The target is the Inhibitor of Apoptosis domain-containing protein from Wuchereria bancrofti.

Target sequence: MLITLLIAFYLRFYGLFHSVEKLKRYHKDYQNMAAIVDLLNWDAYTEHIFCSNRLKSFTKNAWPHQQSVNLSPEKMAKAGFFFDPDDDNIDGVSCPFCLKSLTGWEDSDDPLVEHAKRKDICYFARLDKDEKEWTVEDFLRLLAQRRASMMV

Starting minibinder sequence: SEETEKDIKEAVKILEEIVKMKGDLFKFLKYLKKLKEFVKREKTQEEREAFAQEVFERLEKKGVDSSLVPIILAALLVSV

Co-folded model of the target and the binder:
């Protein structure tokens, strides 16, 4: 129902769709619209989109690797992770963009390399760009990936 | 109303800025929040749709043809 409503509102501004090519273009525009809806309905998981909030998740909690050179809170947050432990995974972290979780960290690990090892490489890791340098397009692609990951 | 007309003019200005914007994500988020407040001031869905329609039409007359405009306006209508 929500998807149908969003499509109907979009097509109202551009008229009726007539072809598969227009439908493919509307699909991309729908993904961007849905990402903006997520921003407008901010929640706690969305706040980790920003590095400063990811950093706080490590420094304000019992991150087991506080003293590690490679796994410091600063390096983990810069690599796109927030601290997300559970009873079985005391050093568990998650990415707000691909929603994948990693645990079992070793001091020799490079967090960004580990983030990029996934078969479907997270756009955050591929982009490898300081947050202050993100364009609106970069940001919307990150949020579109997040939404697609939530649908799995 | 006079308040609605003021909000329409400001929304048009904001969306012109968003279309031209490069590398300023925090300003983008600030503008989205401001646009959401304008739409929330309208009491009914019909009034909110009329607001969005008028903003879109003014931008179209100004030659603004970015797909970001209808995307943002549609997202605002669903989010309030």
């Amino acid at each position: 129902m929500l998807i149908t409503l969003l499509i109907a509102f979009y097509l109202r501004f551009y008229g009726l769709f007539h072809s598969v090519e227009k439908l493919k273009r509307y699909h991309k525009d729908y993904q961007n619209m849905a990402a903006i809806v997520d921003l407008l309905n901010w929640d706690a998981y969305t706040e980790h989109i920003f590095c400063s909030n990811r950093l706080k998740s490590f420094t304000k909690n019992a991150w087991p690797h506080q003293q590690s050179v490679n796994l410091s809170p600063e390096k983990m947050a810069k690599a796109g992770f927030f601290f997300d432990p559970d009873d079985d995974n005391i050093d568990g972290v998650s990415c707000p963009f691909c929603l994948k979780s990693l645990t079992g960290w070793e001091d020799s690990d490079d967090p960004l390399v580990e983030h990029a090892k996934r078969k479907d490489i997270c756009y955050f890791a591929r982009l490898d760009k300081d947050e202050k340098e993100w364009t609106v397009e970069d940001f919307l692609r990150l949020l579109a990936q997040r939404r697609a990951s939530m649908m799995v | 109303s006079e308040e609605t007309e003021k909000d329409i003019k400001e929304a048009v200005k904001i969306l012109e800025e968003i279309v031209k914007m490069k590398g300023d994500l925090f300003k983008f988020l600030k503008y989205l929040k401001k646009l959401k407040e304008f739409v929330k001031r309208e009491k009914t869905q019909e009034e909110r749709e009329a607001f969005a329609q008028e903003v879109f039409e003014r931008l179209e007359k100004k030659g603004v043809d970015s797909s970001l405009v209808p995307i943002i306006l549609a997202a605002l209508l669903v989010s309030v």

All structures and outcomes below are computed predictions, plausible but untested by experiment.

The first trial changes the binder by Gln53→Glu + Ile71→His + Ser79→Phe, and predicted affinity falls sharply. In the starting design, Gln53 grazes the target's Phe13, while in helix 4 Ile71 rests against the target's Tyr10, Asp29, Asn32 and Met33, and Ser79 against its Leu40. The variant has no reliable bound arrangement. Two new rings may crowd helix 4, but no single change can be blamed, and the starting design remains the parent sequence, the best so far, on which each trial builds.

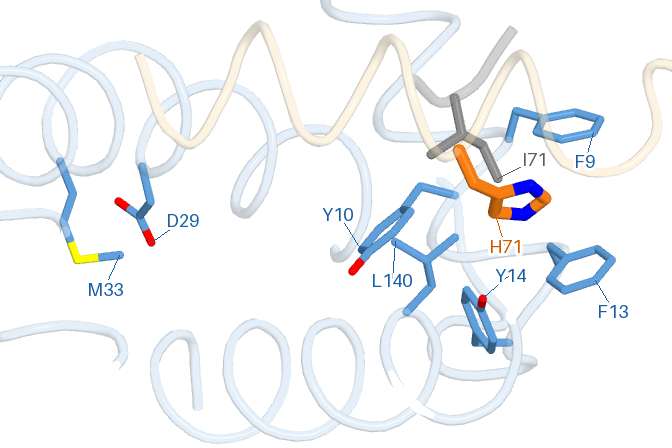
Ile71→His near the target's Tyr10, Asp29 and Met33, with the old side chain gray, the new one orange and target residues blue. Only one of the repeated predictions is pictured each time, with dashes for its possible hydrogen bonds; only those that persist from model to model count as bonds in the text.

Ser67→Pro is disfavored by the calculation and is dropped. Both serine and proline at this helix 4 position only brush the target's Tyr14 and Asp29, so the contacts offer no explanation.

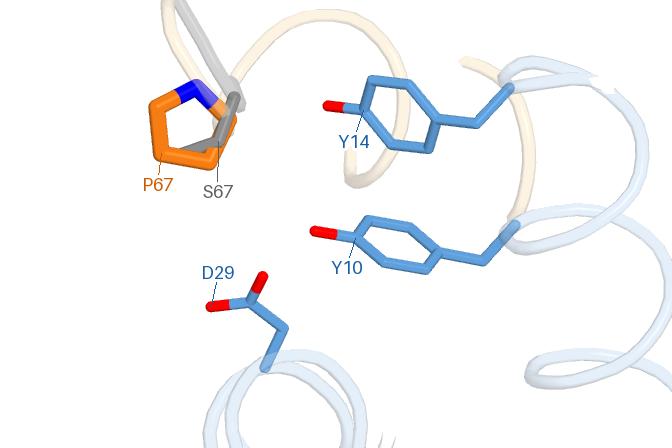
Ser67→Pro beside the target's Tyr10, Tyr14 and Asp29.

With Phe28→Arg, the design is expected to be a much weaker binder. The parent's ring, in helix 2, lies against the target's Val136, and with arginine the model cannot place the binder with confidence. A charged group is probably a poor partner for this nonpolar surface, and Phe28 stays.

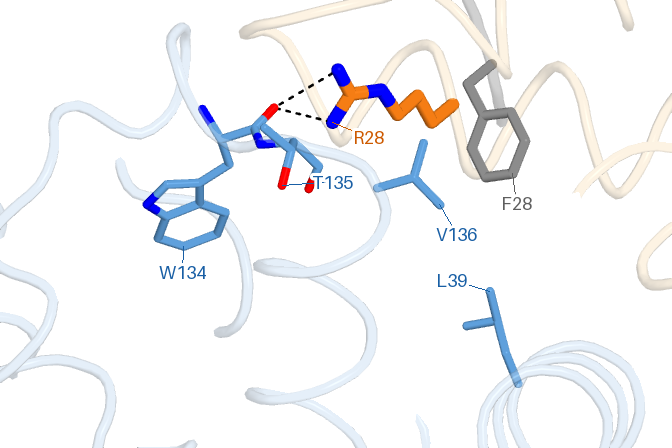
Phe28→Arg with the target's Leu39, Trp134 and Val136.

Leu32→Phe is expected to hurt. In helix 2, leucine meets the target's Ile36, whereas phenylalanine meets its Leu40. The binder's Lys36 loses both its packing against that leucine and its hydrogen bond to the leucine's backbone, which suggests that the larger ring displaces a useful neighbor. New contacts elsewhere, including a salt bridge from binder Asp65 to target Arg25, do not make up the difference, and the leucine is retained.

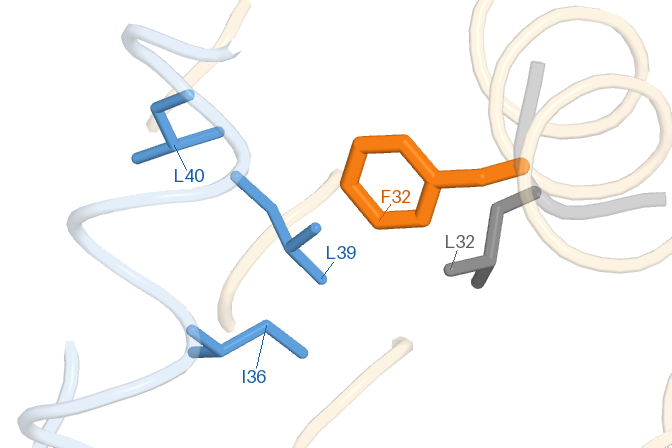
Leu32→Phe among the target's Ile36, Leu39 and Leu40.

Predicted affinity drops steeply with Ile72→His, which is discarded. Ile72 makes only glancing contact with the target's Ile36, yet the variant has no dependable docking position. So small a contact hardly explains the loss; the polar ring may instead disturb how helix 4 packs within the binder.

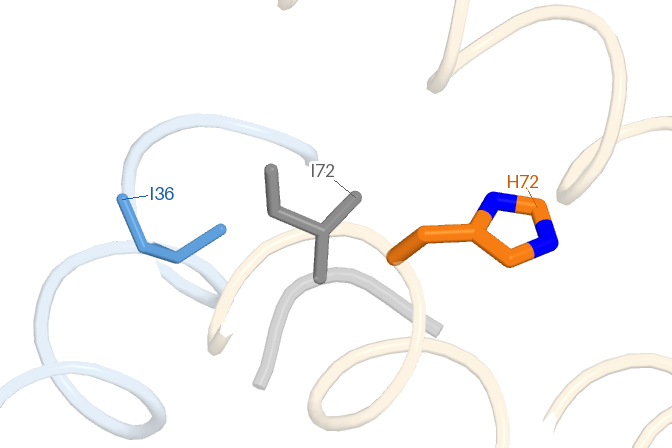
Ile72→His next to the target's Ile36.

The calculation disfavors Glu49→Tyr + Ala75→Leu, and neither is kept. In helix 3 of the parent sequence, Glu49 lies against the target's Phe9 and forms a salt bridge with its Arg12, while Ala75 in helix 4 fits against its Ile36. The variant's placement is uncertain. Tyrosine cannot supply the negative charge, and leucine may be too large for the alanine's space; either could be responsible.

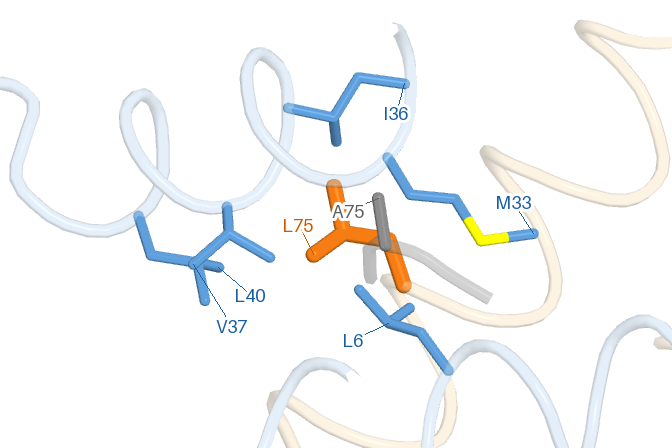
Ala75→Leu with the target's Met33, Ile36, Val37 and Leu40.

Phe56→Lys + Leu76→Ser is expected to hurt badly. Phe56 in helix 3 normally meets the target's Phe13, and Leu76 in helix 4 its Leu40. Two hydrophobic partners become charged or polar at once, a plausible reason why no convincing complex emerges, though their shares cannot be separated. The parent sequence stands.

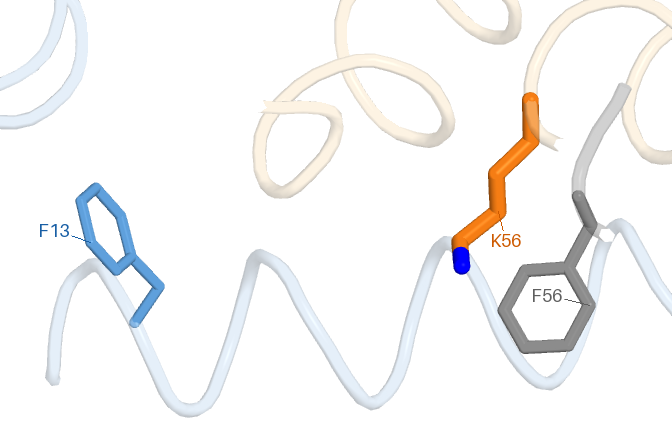
Phe56→Lys beside the target's Phe13.

Glu49→Lys + Leu76→Tyr gives what is expected to be a far weaker binder, again set aside with no trustworthy bound structure. Lysine would put a positive charge where glutamate pairs with the target's Arg12, and tyrosine would bring a bulky, polar-tipped ring to its Leu40. Both are reasonable suspects, but neither is tested alone.

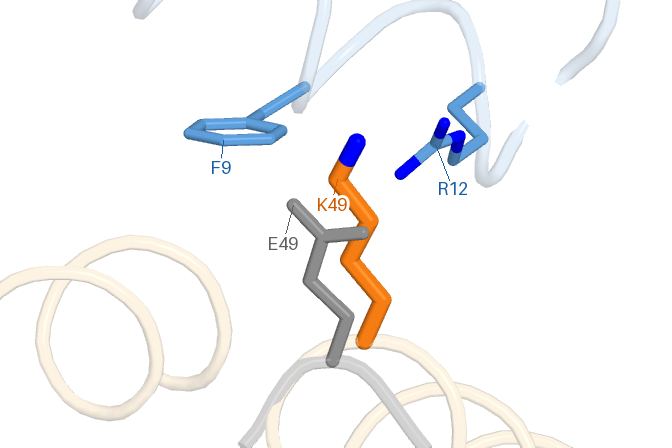
Glu49→Lys, overlaid on the earlier design's pose, near the target's Phe9 and Arg12.

Phe28→Asn is strongly disfavored by the calculation and is not adopted. As with arginine, replacing the ring that covers the target's Val136 leaves the binding position unresolved. Since a small neutral amide fares poorly too, the likely common cause is the loss of hydrophobic bulk.

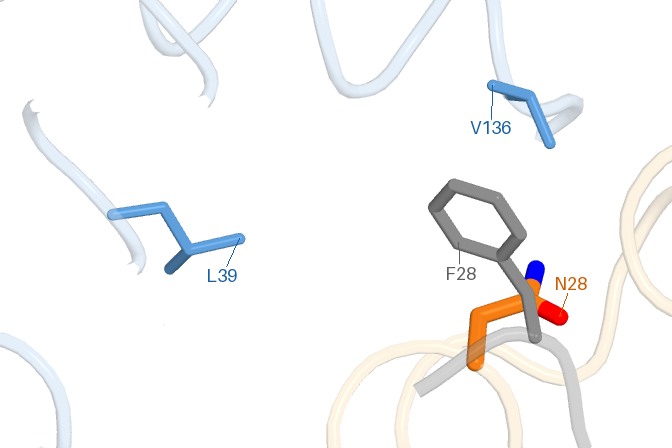
Phe28→Asn with the target's Leu39 and Val136.

Predicted affinity rises with Leu25→Ile + Tyr31→Phe + Ile71→Ser. In helix 2, Ile25 keeps leucine's contacts with the target's Phe50, Trp134 and Phe139 and adds its Val136. Neither ring at binder position 31 touches the target consistently. Ser71 gives up the target's Tyr10 but stays against its Asn32 and Met33 and hydrogen bonds to the backbone of its Asp29, so a small hydroxyl seems suited to this partly polar spot. Binder Ser67 also gains a hydrogen bond to that aspartate. The credit cannot be divided here, and all three changes enter the parent sequence.

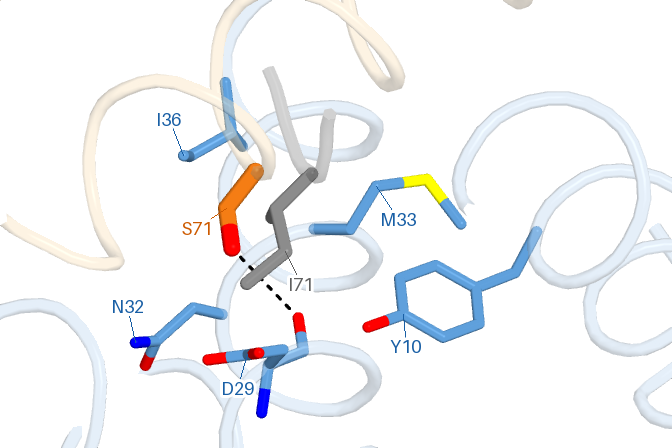
Ile71→Ser among the target's Tyr10, Asp29, Asn32 and Met33.

Met21→Ile is expected to help and is carried forward. In the loop before helix 2, methionine scarcely reaches the target's Val136, whereas isoleucine sits against it, and the neighboring Lys22 gains a backbone-to-backbone hydrogen bond with the same valine. The stiffer, branched side chain may settle the loop against the target, outweighing contacts lost by the binder's Phe28 and Leu29.

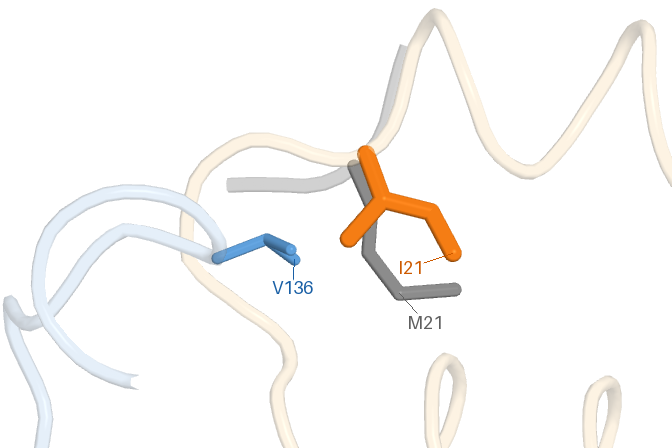
Met21→Ile beside the target's Val136.

The reversion Ile25→Leu is expected to make a much weaker binder. Leucine still meets the target's Phe50, Trp134 and Phe139, but not its Val136. The backbone hydrogen bond from binder Lys22 disappears, as does the distant packing of binder Phe56 on target Phe13, although other contacts form. Because the two side chains are isomers, shape is the likely cause: with Ile21 present, branching near the backbone appears to seat the binder better. Ile25 stays.

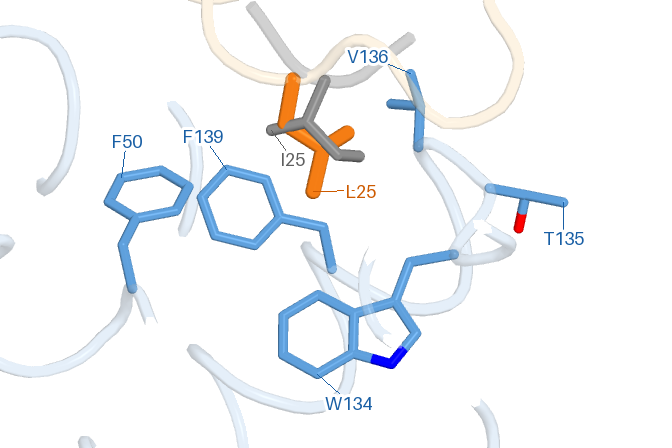
Ile25→Leu with the target's Phe50, Trp134, Val136 and Phe139.

For Phe26→Met + Leu29→Arg + Leu73→Met, predicted affinity falls a long way, and all three are dropped. In the parent sequence, Phe26 touches the target's Tyr45 and Phe50, Leu29 its Leu39, Tyr45 and Phe139, and Leu73 its Phe13. The variant finds no well-defined placement. Burying arginine among those nonpolar groups is the most obvious chemical difficulty, though the methionines may contribute.

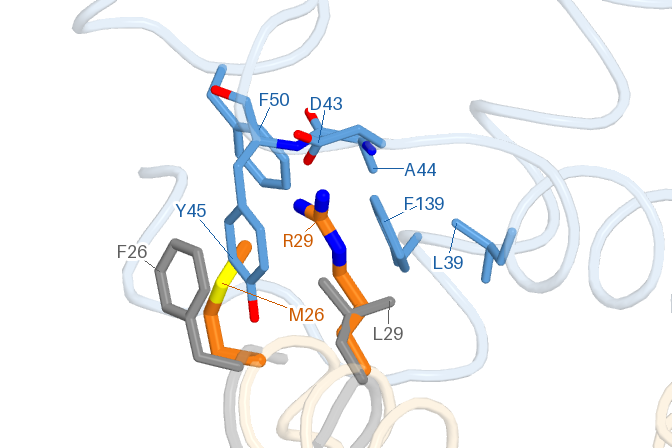
Leu29→Arg and Phe26→Met, overlaid on the earlier design's pose, with the target's Leu39, Tyr45, Phe50 and Phe139.

Glu60→Arg + Ser67→Pro is favored by the calculation, and the pair joins the parent sequence. Glu60 in helix 3 has no lasting target contact, while arginine lies against the target's Tyr14, as its long chain and flat charged tip often do with aromatic rings. Pro67 forfeits serine's hydrogen bond to the target's Asp29, and the binder's Lys22 and Ser79 also lose hydrogen bonds. Proline alone was disfavored earlier, which hints that arginine supplies the benefit, but the surrounding sequence has since changed and arginine is never tested alone.

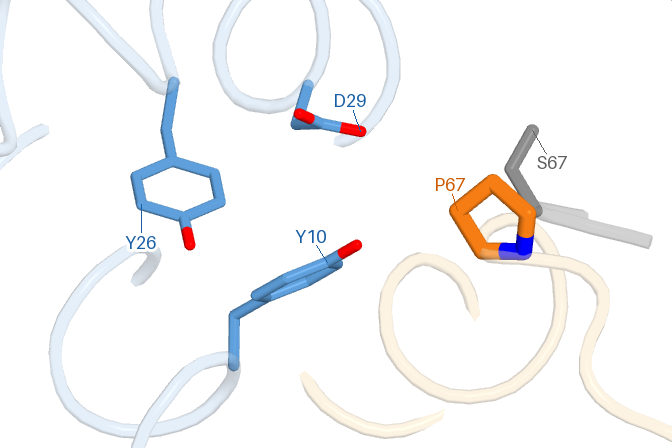
Ser67→Pro near the target's Tyr10, Tyr26 and Asp29.

Phe26→Pro is expected to give a stronger binder and is kept. The ring's contact with the target's Phe50 vanishes and proline makes no persistent contact of its own, but binder Lys22 regains its backbone hydrogen bond to the target's Val136. Proline is often comfortable in the first turn of a helix, and here it may steady the start of helix 2 and the adjoining loop.

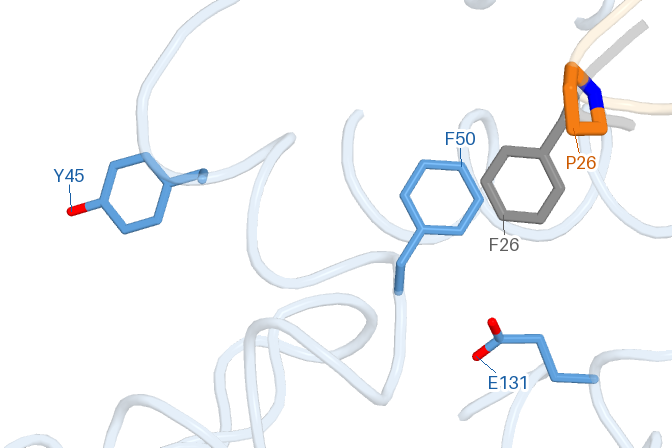
Phe26→Pro with the target's Tyr45, Phe50 and Glu131.

Leu73→Ile + Leu77→Phe + Val78→Thr, all in helix 4, is expected to hurt. Position 73 shifts from the target's Phe13 to its Phe9, and Phe77 loses leucine's contact with Phe9. Valine touches the target's Leu5, Leu6 and Phe9, whereas the more polar threonine touches only its Leu2. Together the changes seem to loosen the fit along this hydrophobic target helix, and the parent sequence is unchanged.

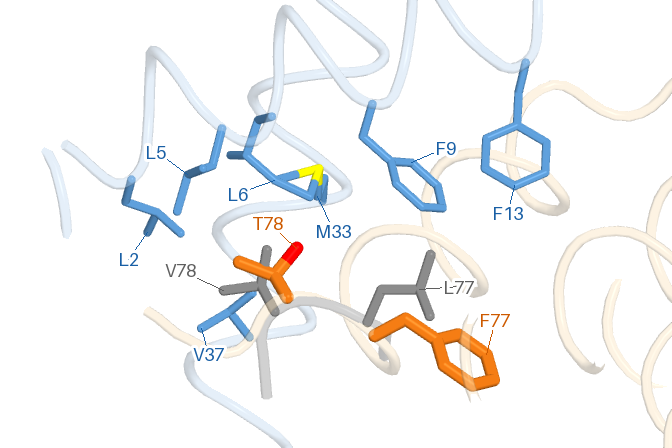
Val78→Thr and Leu77→Phe along the target's Leu2, Leu5, Leu6 and Phe9.

Predicted affinity falls with Pro70→Glu, which is not kept. Proline in helix 4 nestles against the target's Tyr10, Phe13 and Tyr14. Glutamate instead forms a hydrogen bond with the target's His18 and a salt bridge with its Arg25, but comes close to its like-charged Asp29. The binder's Ala52 and Gln53 also lose their contacts with target Phe13. The new polar bonds apparently cannot repay the repulsion and the lost aromatic packing.

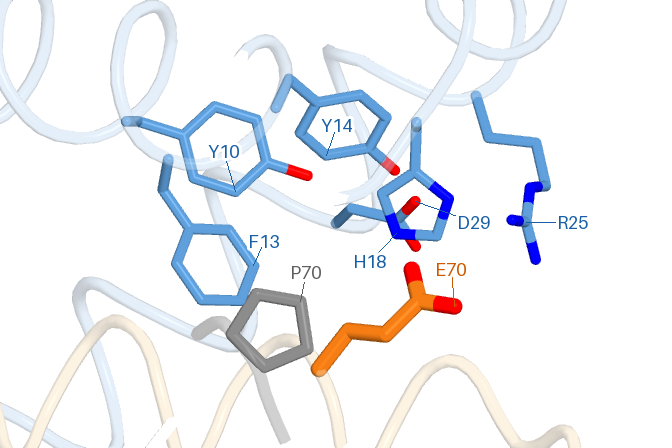
Pro70→Glu among the target's Tyr10, Phe13, Tyr14, His18, Arg25 and Asp29.

The best design overall carries Met21→Ile + Leu25→Ile + Phe26→Pro + Tyr31→Phe + Glu60→Arg + Ser67→Pro + Ile71→Ser. It is expected to be a much stronger binder than the starting design, and its interface is modelled with confidence.

Final sequence: SEETEKDIKEAVKILEEIVKIKGDIPKFLKFLKKLKEFVKREKTQEEREAFAQEVFERLRKKGVDSPLVPSILAALLVSV

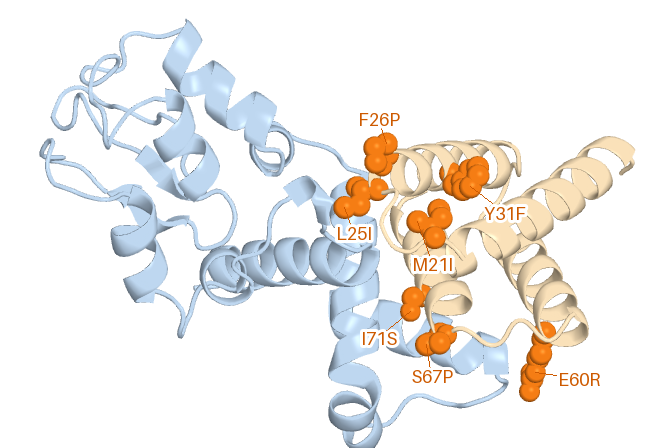
The whole final complex, with the target pale blue, the binder pale orange and side chains that differ from the start as orange spheres.

For this target, the predictions favor close hydrophobic fit over three areas. At the target's Phe50, Trp134, Val136 and Phe139, they favor branched isoleucines at binder positions 21 and 25, a large nonpolar ring at 28 and leucine at 29, with the Lys22 backbone bonded to Val136 and proline at 26. The target's Ile36, Leu39 and Leu40 take the binder's Leu32, small Ala75 and Leu76, with Lys36 bonding to the Leu40 backbone. The target helix from Leu5 to Tyr14 is covered by the binder's Phe56, Pro70, Leu73, Leu77 and Val78, while Glu49 pairs with target Arg12 and Gln53 bonds to the target's Phe13 backbone. Several of these preferences rest only on grouped changes, and Phe31, Arg60, Pro67 and Ser71 are not among the final design's steady contacts.

The calculations argue against polar or charged replacements at binder positions 28, 70 and 72, a bulkier ring at 32, and leucine in place of Ile25 alongside Ile21. An added salt bridge is not expected to help when it comes at the cost of a well-fitted nonpolar contact.